# Substitutions in a minibinder against a DUF2147 protein

The surface this binder covers is part strand, part loop. The strands supply aromatic and aliphatic side chains, while the loops add prolines, tyrosines and several charges. It belongs to a DUF2147 domain-containing protein from Alphaproteobacteria.

Target sequence: MLAQDKSTLAGNWTADLRPEPQAPAYPKAMTLAVAADGTLTGRFYEHEIERGRVGATNGRPCFAFRTQDGTGPYHSSGCLIGDRIEGQTWSEGRNFILMWTATRNVLPK

Starting binder, 75 residues: GLLSEEEIEELVEELKERFKELIREGREEGYREGVEYMSELLQKLVDEGKIEPFELFALFLEAKRRAMEELEAEQ

This is the structural model for those sequences.
Amino acid sequence: MLAQDKSTLAGNWTADLRPEPQAPAYPKAMTLAVAADGTLTGRFYEHEIERGRVGATNGRPCFAFRTQDGTGPYHSSGCLIGDRIEGQTWSEGRNFILMWTATRNVLPK
Amino acid sequence: GLLSEEEIEELVEELKERFKELIREGREEGYREGVEYMSELLQKLVDEGKIEPFELFALFLEAKRRAMEELEAEQ
């Protein structure tokens, strides 16, 4: 089987940021662009991605990046698993971790 | 504008008590309905600019964490 390429993460995604499985879906946009040097840029949950990186250790594309709002920085990371992203967002200052999944947007016809 | 620290603490305490009620009742459908209500309340506060977007998750998770700790201490 071929290892997945770092550029596979590029594109438009919908992340479900529901705080727990029993909560209603909380779909938010995530747009990822991957440069040849592994720099990751884009937007997540209406905020600009900062200091983003893509790696593919073990043949699976994974990423990490930062976003900020008025309450401080939030750090996100995740990996492409099959056709979905399994990710998490960590806030040290607010003392939480949020697990989420993302699916790739279907292009309009 | 944004809620004060005191208003945030009051909100978290209210959400905590609601989590405790839902967990004590132990009904799956009641819990889901209660969580839906709390999620909508928090989203409304985000929409009104009273809390920052990521605060929605922080407050939800903190309230639940406090509720679980209190319920465990009661056993």

The binder's second helix lies along the target loop that includes E20, P24 and Y26. Its third helix reaches from that loop across target Y45, F96 and L98. All structures and binding effects described here come from computation rather than from experiment.

Every substitution is in the binder. Each mutant is compared with its parent, the best design so far, and its substitutions are carried forward only if it becomes the new parent.

## Q43H + F54W

Q43H + F54W gives a poorer predicted binder. In the parent, Q43 on helix 2 hydrogen-bonds to target Y26, and F54 on helix 3 rests against target F44, Y45 and Y74. The mutant docks differently, with H43 at target W90 and E92 and W54 at target R51. Neither substitution can be blamed separately for the move.

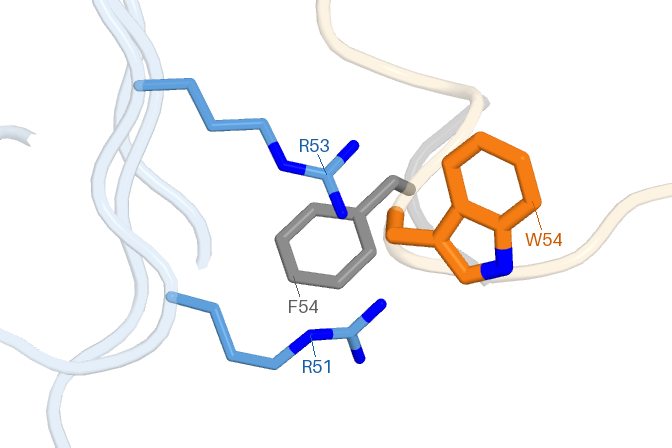
F54W with target R51 and R53, the parent laid onto the new pose, showing the old side chain in gray, the new in orange and target residues in blue. Each close-up shows one of several predicted models, with close polar atoms joined by dashes; the text goes by what most predictions agree on, which may be fewer bonds.

## V35F + E55Q + F60V

V35F + E55Q + F60V is expected to hurt. The parent's V35 touches target E20 and A23, its F60 meets target P19 and E20, and its E55 forms a salt bridge with target R94. The mutant cannot be placed reliably, so lost charge pairing and altered side-chain bulk are only possible explanations.

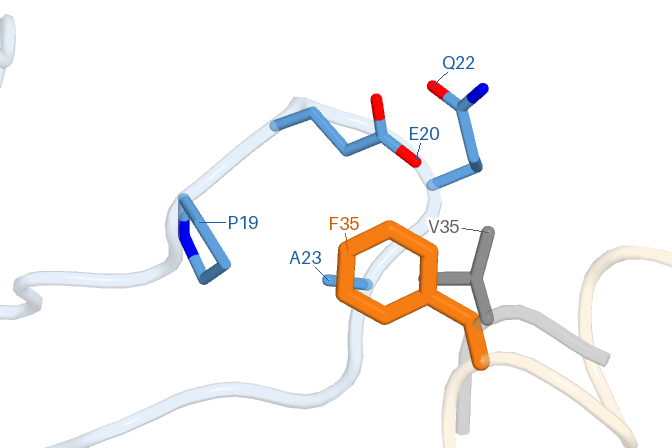
V35F with target P19, E20, Q22 and A23.

## E55Y

On its own, E55Y is inferior by the score. This helix 3 tyrosine hydrogen-bonds to target R94, but the salt bridge and the contact with target T71 disappear, as does the backbone hydrogen bond from binder P53 to target Y45. A neutral partner apparently serves the arginine less well than a carboxylate.

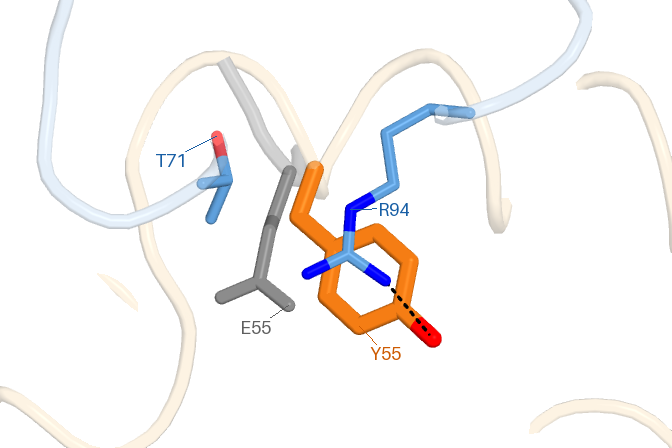
E55Y with target T71 and R94.

## V35L + E36K + Q43V

V35L + E36K + Q43V is predicted to destabilize the complex severely. In the parent, these helix 2 positions line target E20, A23, P24 and Y26. Valine cannot reproduce glutamine's hydrogen bond to target Y26, but without a trustworthy model of the mutant complex, the cause stays open.

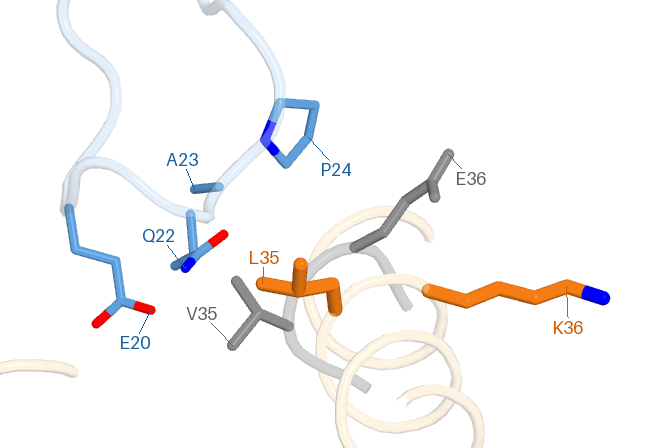
V35L and E36K, laid onto the parent's pose, with target E20, Q22, A23 and P24.

## V35Y + E52K + F57V

The V35Y + E52K + F57V mutant is a poorer predicted binder. Y35 reaches more of the target loop, and K52 replaces a like-charge pairing with a hydrogen bond to the backbone of target D69. On helix 3, however, shrinking F57 to valine gives up target L17, Y45 and F96 while picking up P19. The lost hydrophobic packing may outweigh any gains.

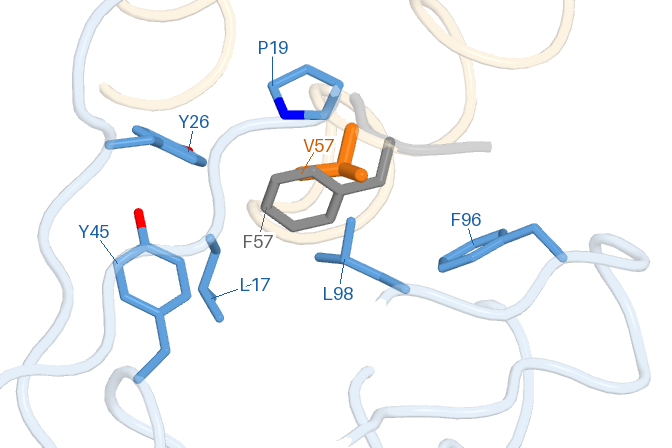
F57V with target L17, P19, Y26, Y45, F96 and L98.

## E36R + E52P

E36R + E52P is about level by the score, and the parent stays. R36 touches target P24, as the glutamate does. P52, in the loop before helix 3, keeps target T71 but leaves D69 and G70. Removing a negative charge near target D69 should ease repulsion, though lost packing, including binder S39 against target P24, may offset that.

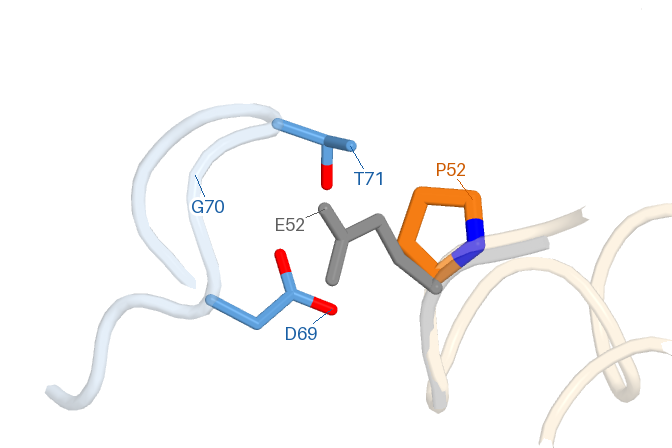
E52P with target D69, G70 and T71.

## F54M + E55K

Together, F54M + E55K are expected to hurt. Methionine retains target Y45 and Y74 but loses F44 and the backbone hydrogen bond to D69. Lysine turns the salt bridge with target R94 into a meeting of positive charges. The reversal is a plausible cost given E55Y, although the missing ring may also matter.

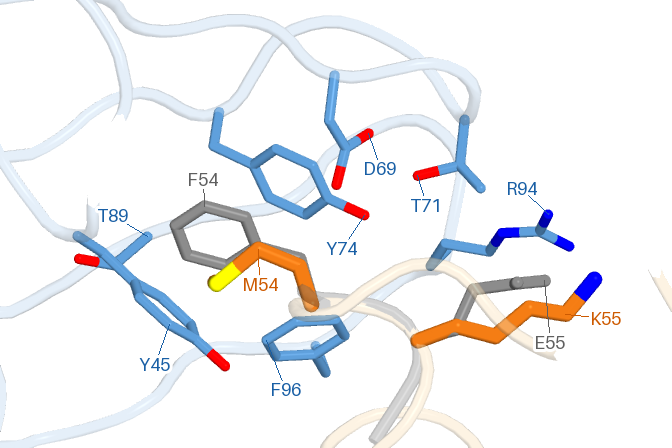
F54M and E55K with target Y45, D69, T71, Y74, T89, R94 and F96.

## E55Y + F60L

By the score, E55Y + F60L is inferior to the parent. It removes both the charge paired with target R94 and the ring lying against target P19 and E20. No dependable arrangement emerges for the mutant, and since E55Y is unfavorable alone, the leucine's effect is unknown.

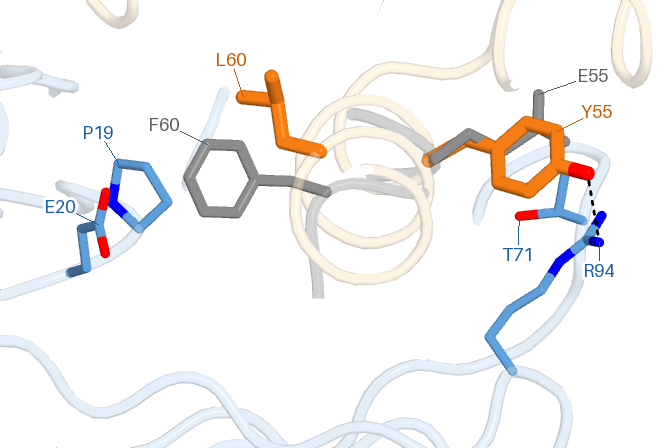
E55Y and F60L with target P19, E20, T71 and R94.

## E52P + F60Y

E52P + F60Y yields a better predicted binder, which becomes the parent. Y60 preserves the ring's packing against target P19 and E20, and its hydroxyl adds a hydrogen bond to that glutamate. P52 again removes the charge near target D69. Because E52P + E36R changes little, the tyrosine is the likelier contributor, though it is not tested alone.

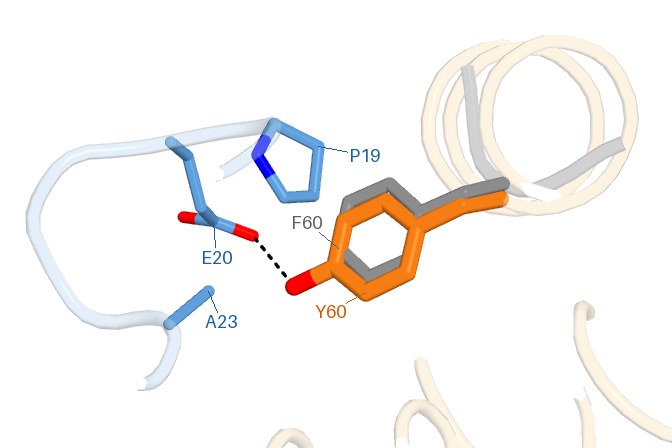
F60Y with target P19, E20 and A23.

## P52Q + F57R

P52Q + F57R is expected to hurt badly. Q52 adds contact with target D69. R57 hydrogen-bonds to target Y45, but both it and binder L61 lose touch with target F96. Placing a charge among hydrophobic side chains such as target L17 and L98 probably costs more than a hydrogen bond repays.

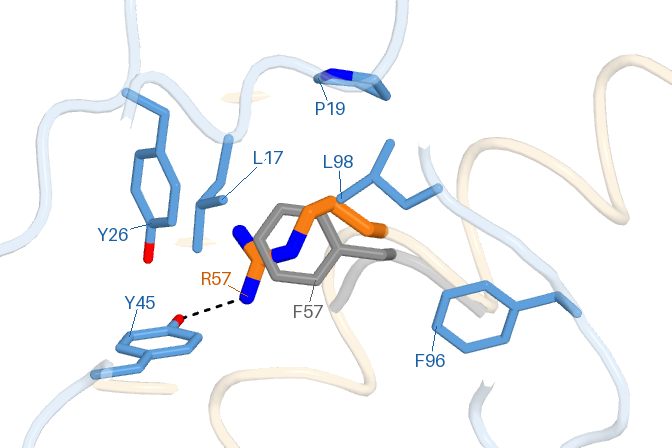
F57R with target L17, P19, Y26, Y45, F96 and L98.

## L56Q

The single substitution L56Q is predicted to destabilize the complex. Like leucine, glutamine on helix 3 lies against target Y26, and it adds hydrogen bonds to target Y26 and Y45. Meanwhile, binder Q43 loses its own bond to that Y26, and binder S39 leaves target P24. The new amide may compete with an existing partner while paying to shed water.

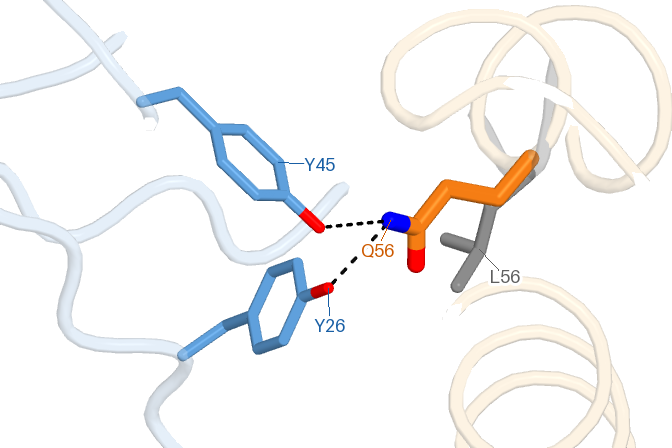
L56Q with target Y26 and Y45.

## E5K + Q43R + F54W

E5K + Q43R + F54W is superior by the score, and all three substitutions are carried forward. Position 5, on helix 1, has no lasting target contact before or after. R43 trades the hydrogen bond to target Y26 for bonds to the backbone of target P24 and A25. W54 keeps the phenylalanine's neighbors and extends to target D69, F96 and L98.

The larger ring plausibly fills this patch better, but the credit cannot be divided. F54W also appears in the unfavorable mutant with Q43H, so the accompanying residues evidently matter.

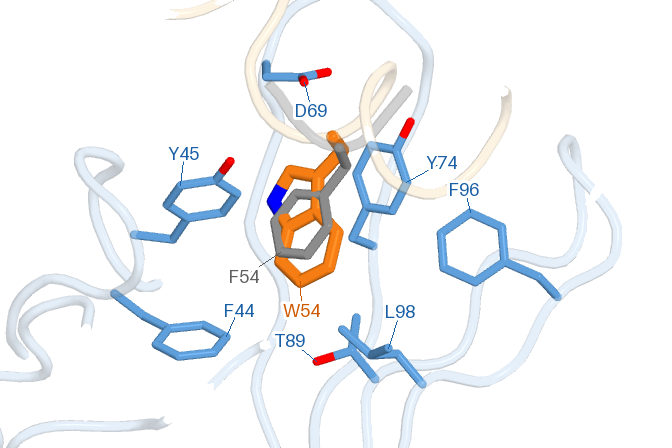
F54W with target F44, Y45, D69, Y74, T89, F96 and L98.

## Y31E + W54Y + K64N

Y31E + W54Y + K64N makes a far poorer predicted binder. Target E20 loses its hydrogen bond from binder Y31 and its salt bridge with binder K64, and now faces another glutamate. Y54 gains a hydrogen bond to target T67 but no longer reaches F44, T89, F96 or L98. Both electrostatics and packing probably suffer.

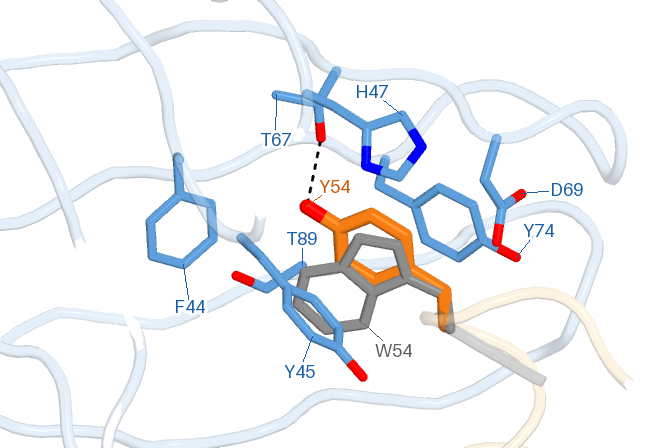
W54Y with target F44, Y45, H47, T67, D69, Y74 and T89.

## L61F

L61F is predicted to stabilize the complex, and this mutant takes over as parent. Leucine on helix 3 touches only target F96, whereas phenylalanine also reaches P19 and L98. Nearby, binder F57 gains target P19, and binder R65 hydrogen-bonds to the backbone of target N95. The gain belongs to this one substitution, probably because its broader ring bridges loop and strand.

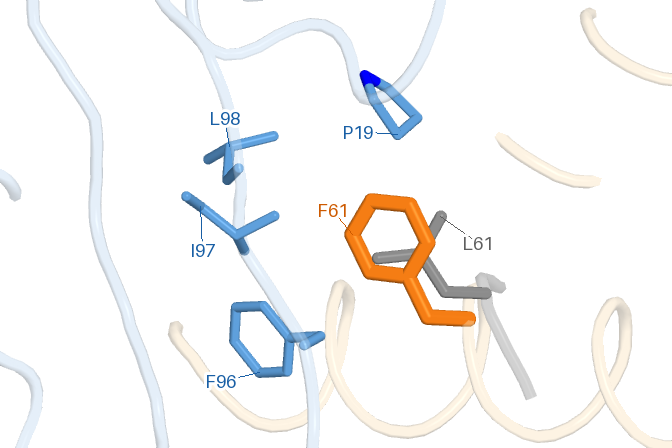
L61F with target P19, F96, I97 and L98.

## Y31R + S39L + L56G

The Y31R + S39L + L56G mutant is greatly inferior by the score. R31 lets go of target E20 and Q22 despite its complementary charge. L39 meets target P19 instead of P24, and G56 has no side chain to cover target Y26. Glycine may also weaken helix 3, adding to the lost packing.

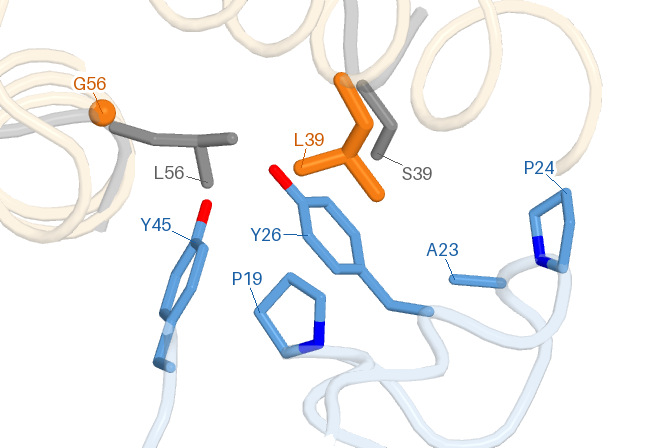
S39L and L56G with target P19, A23, P24, Y26 and Y45.

## Y31H + V46I

Y31H + V46I, both on helix 2, is expected to hurt. Histidine keeps a hydrogen bond to target E20 but lacks tyrosine's packing against E20 and Q22. Position 46 only grazes the target with either side chain, and binder R43 loses its packing on target P24. The result suggests that tyrosine's ring contributes alongside its hydroxyl.

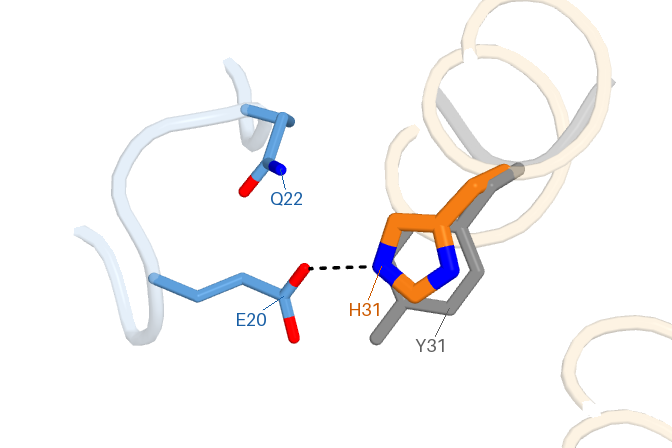
Y31H with target E20 and Q22.

## The resulting design: E5K + Q43R + E52P + F54W + F60Y + L61F

The best design overall is a far better predicted binder than the start, and its interface is modelled with confidence.

Final sequence: GLLSKEEIEELVEELKERFKELIREGREEGYREGVEYMSELLRKLVDEGKIPPWELFALYFEAKRRAMEELEAEQ

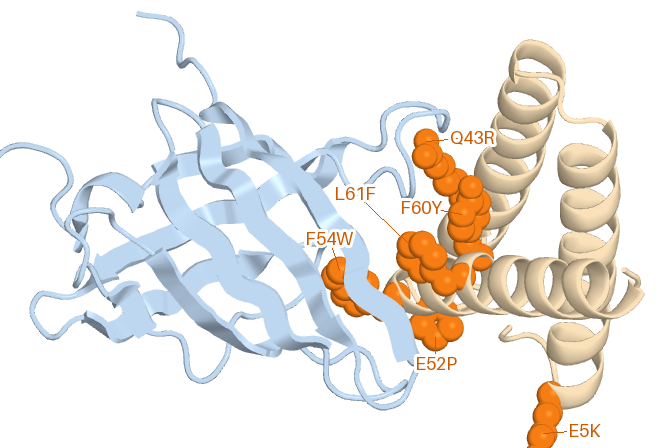
The whole final complex, with the target in pale blue, the binder in pale orange and side chains that differ from the start as orange spheres.

## What this target wants from a binder

The predictions favor large aromatic side chains on helix 3. Binder W54, F57 and F61 together cover target L17, P19, F44, Y45, Y74, F96 and L98, while nonpolar L56 rests on target Y26.

Around that core, they favor well-placed polar partners: binder Y31, Y60 and K64 for target E20, an acidic residue at 55 for target R94, and R43 for the backbone of target P24 and A25. Proline is accommodated at binder position 52, and nothing shows that K5 contributes.

The designs that fare worse suggest what to avoid in the binder: a small or charged residue at 57, glutamine or glycine at 56, loss of the negative charge at 55, and smaller side chains at 54 or 60 or replacement of tyrosine at 31. Only E55Y, L56Q and L61F are tested singly, so the other preferences rest on combined substitutions. In these models, an added hydrogen bond looks most useful when the existing packing and polar partners are preserved.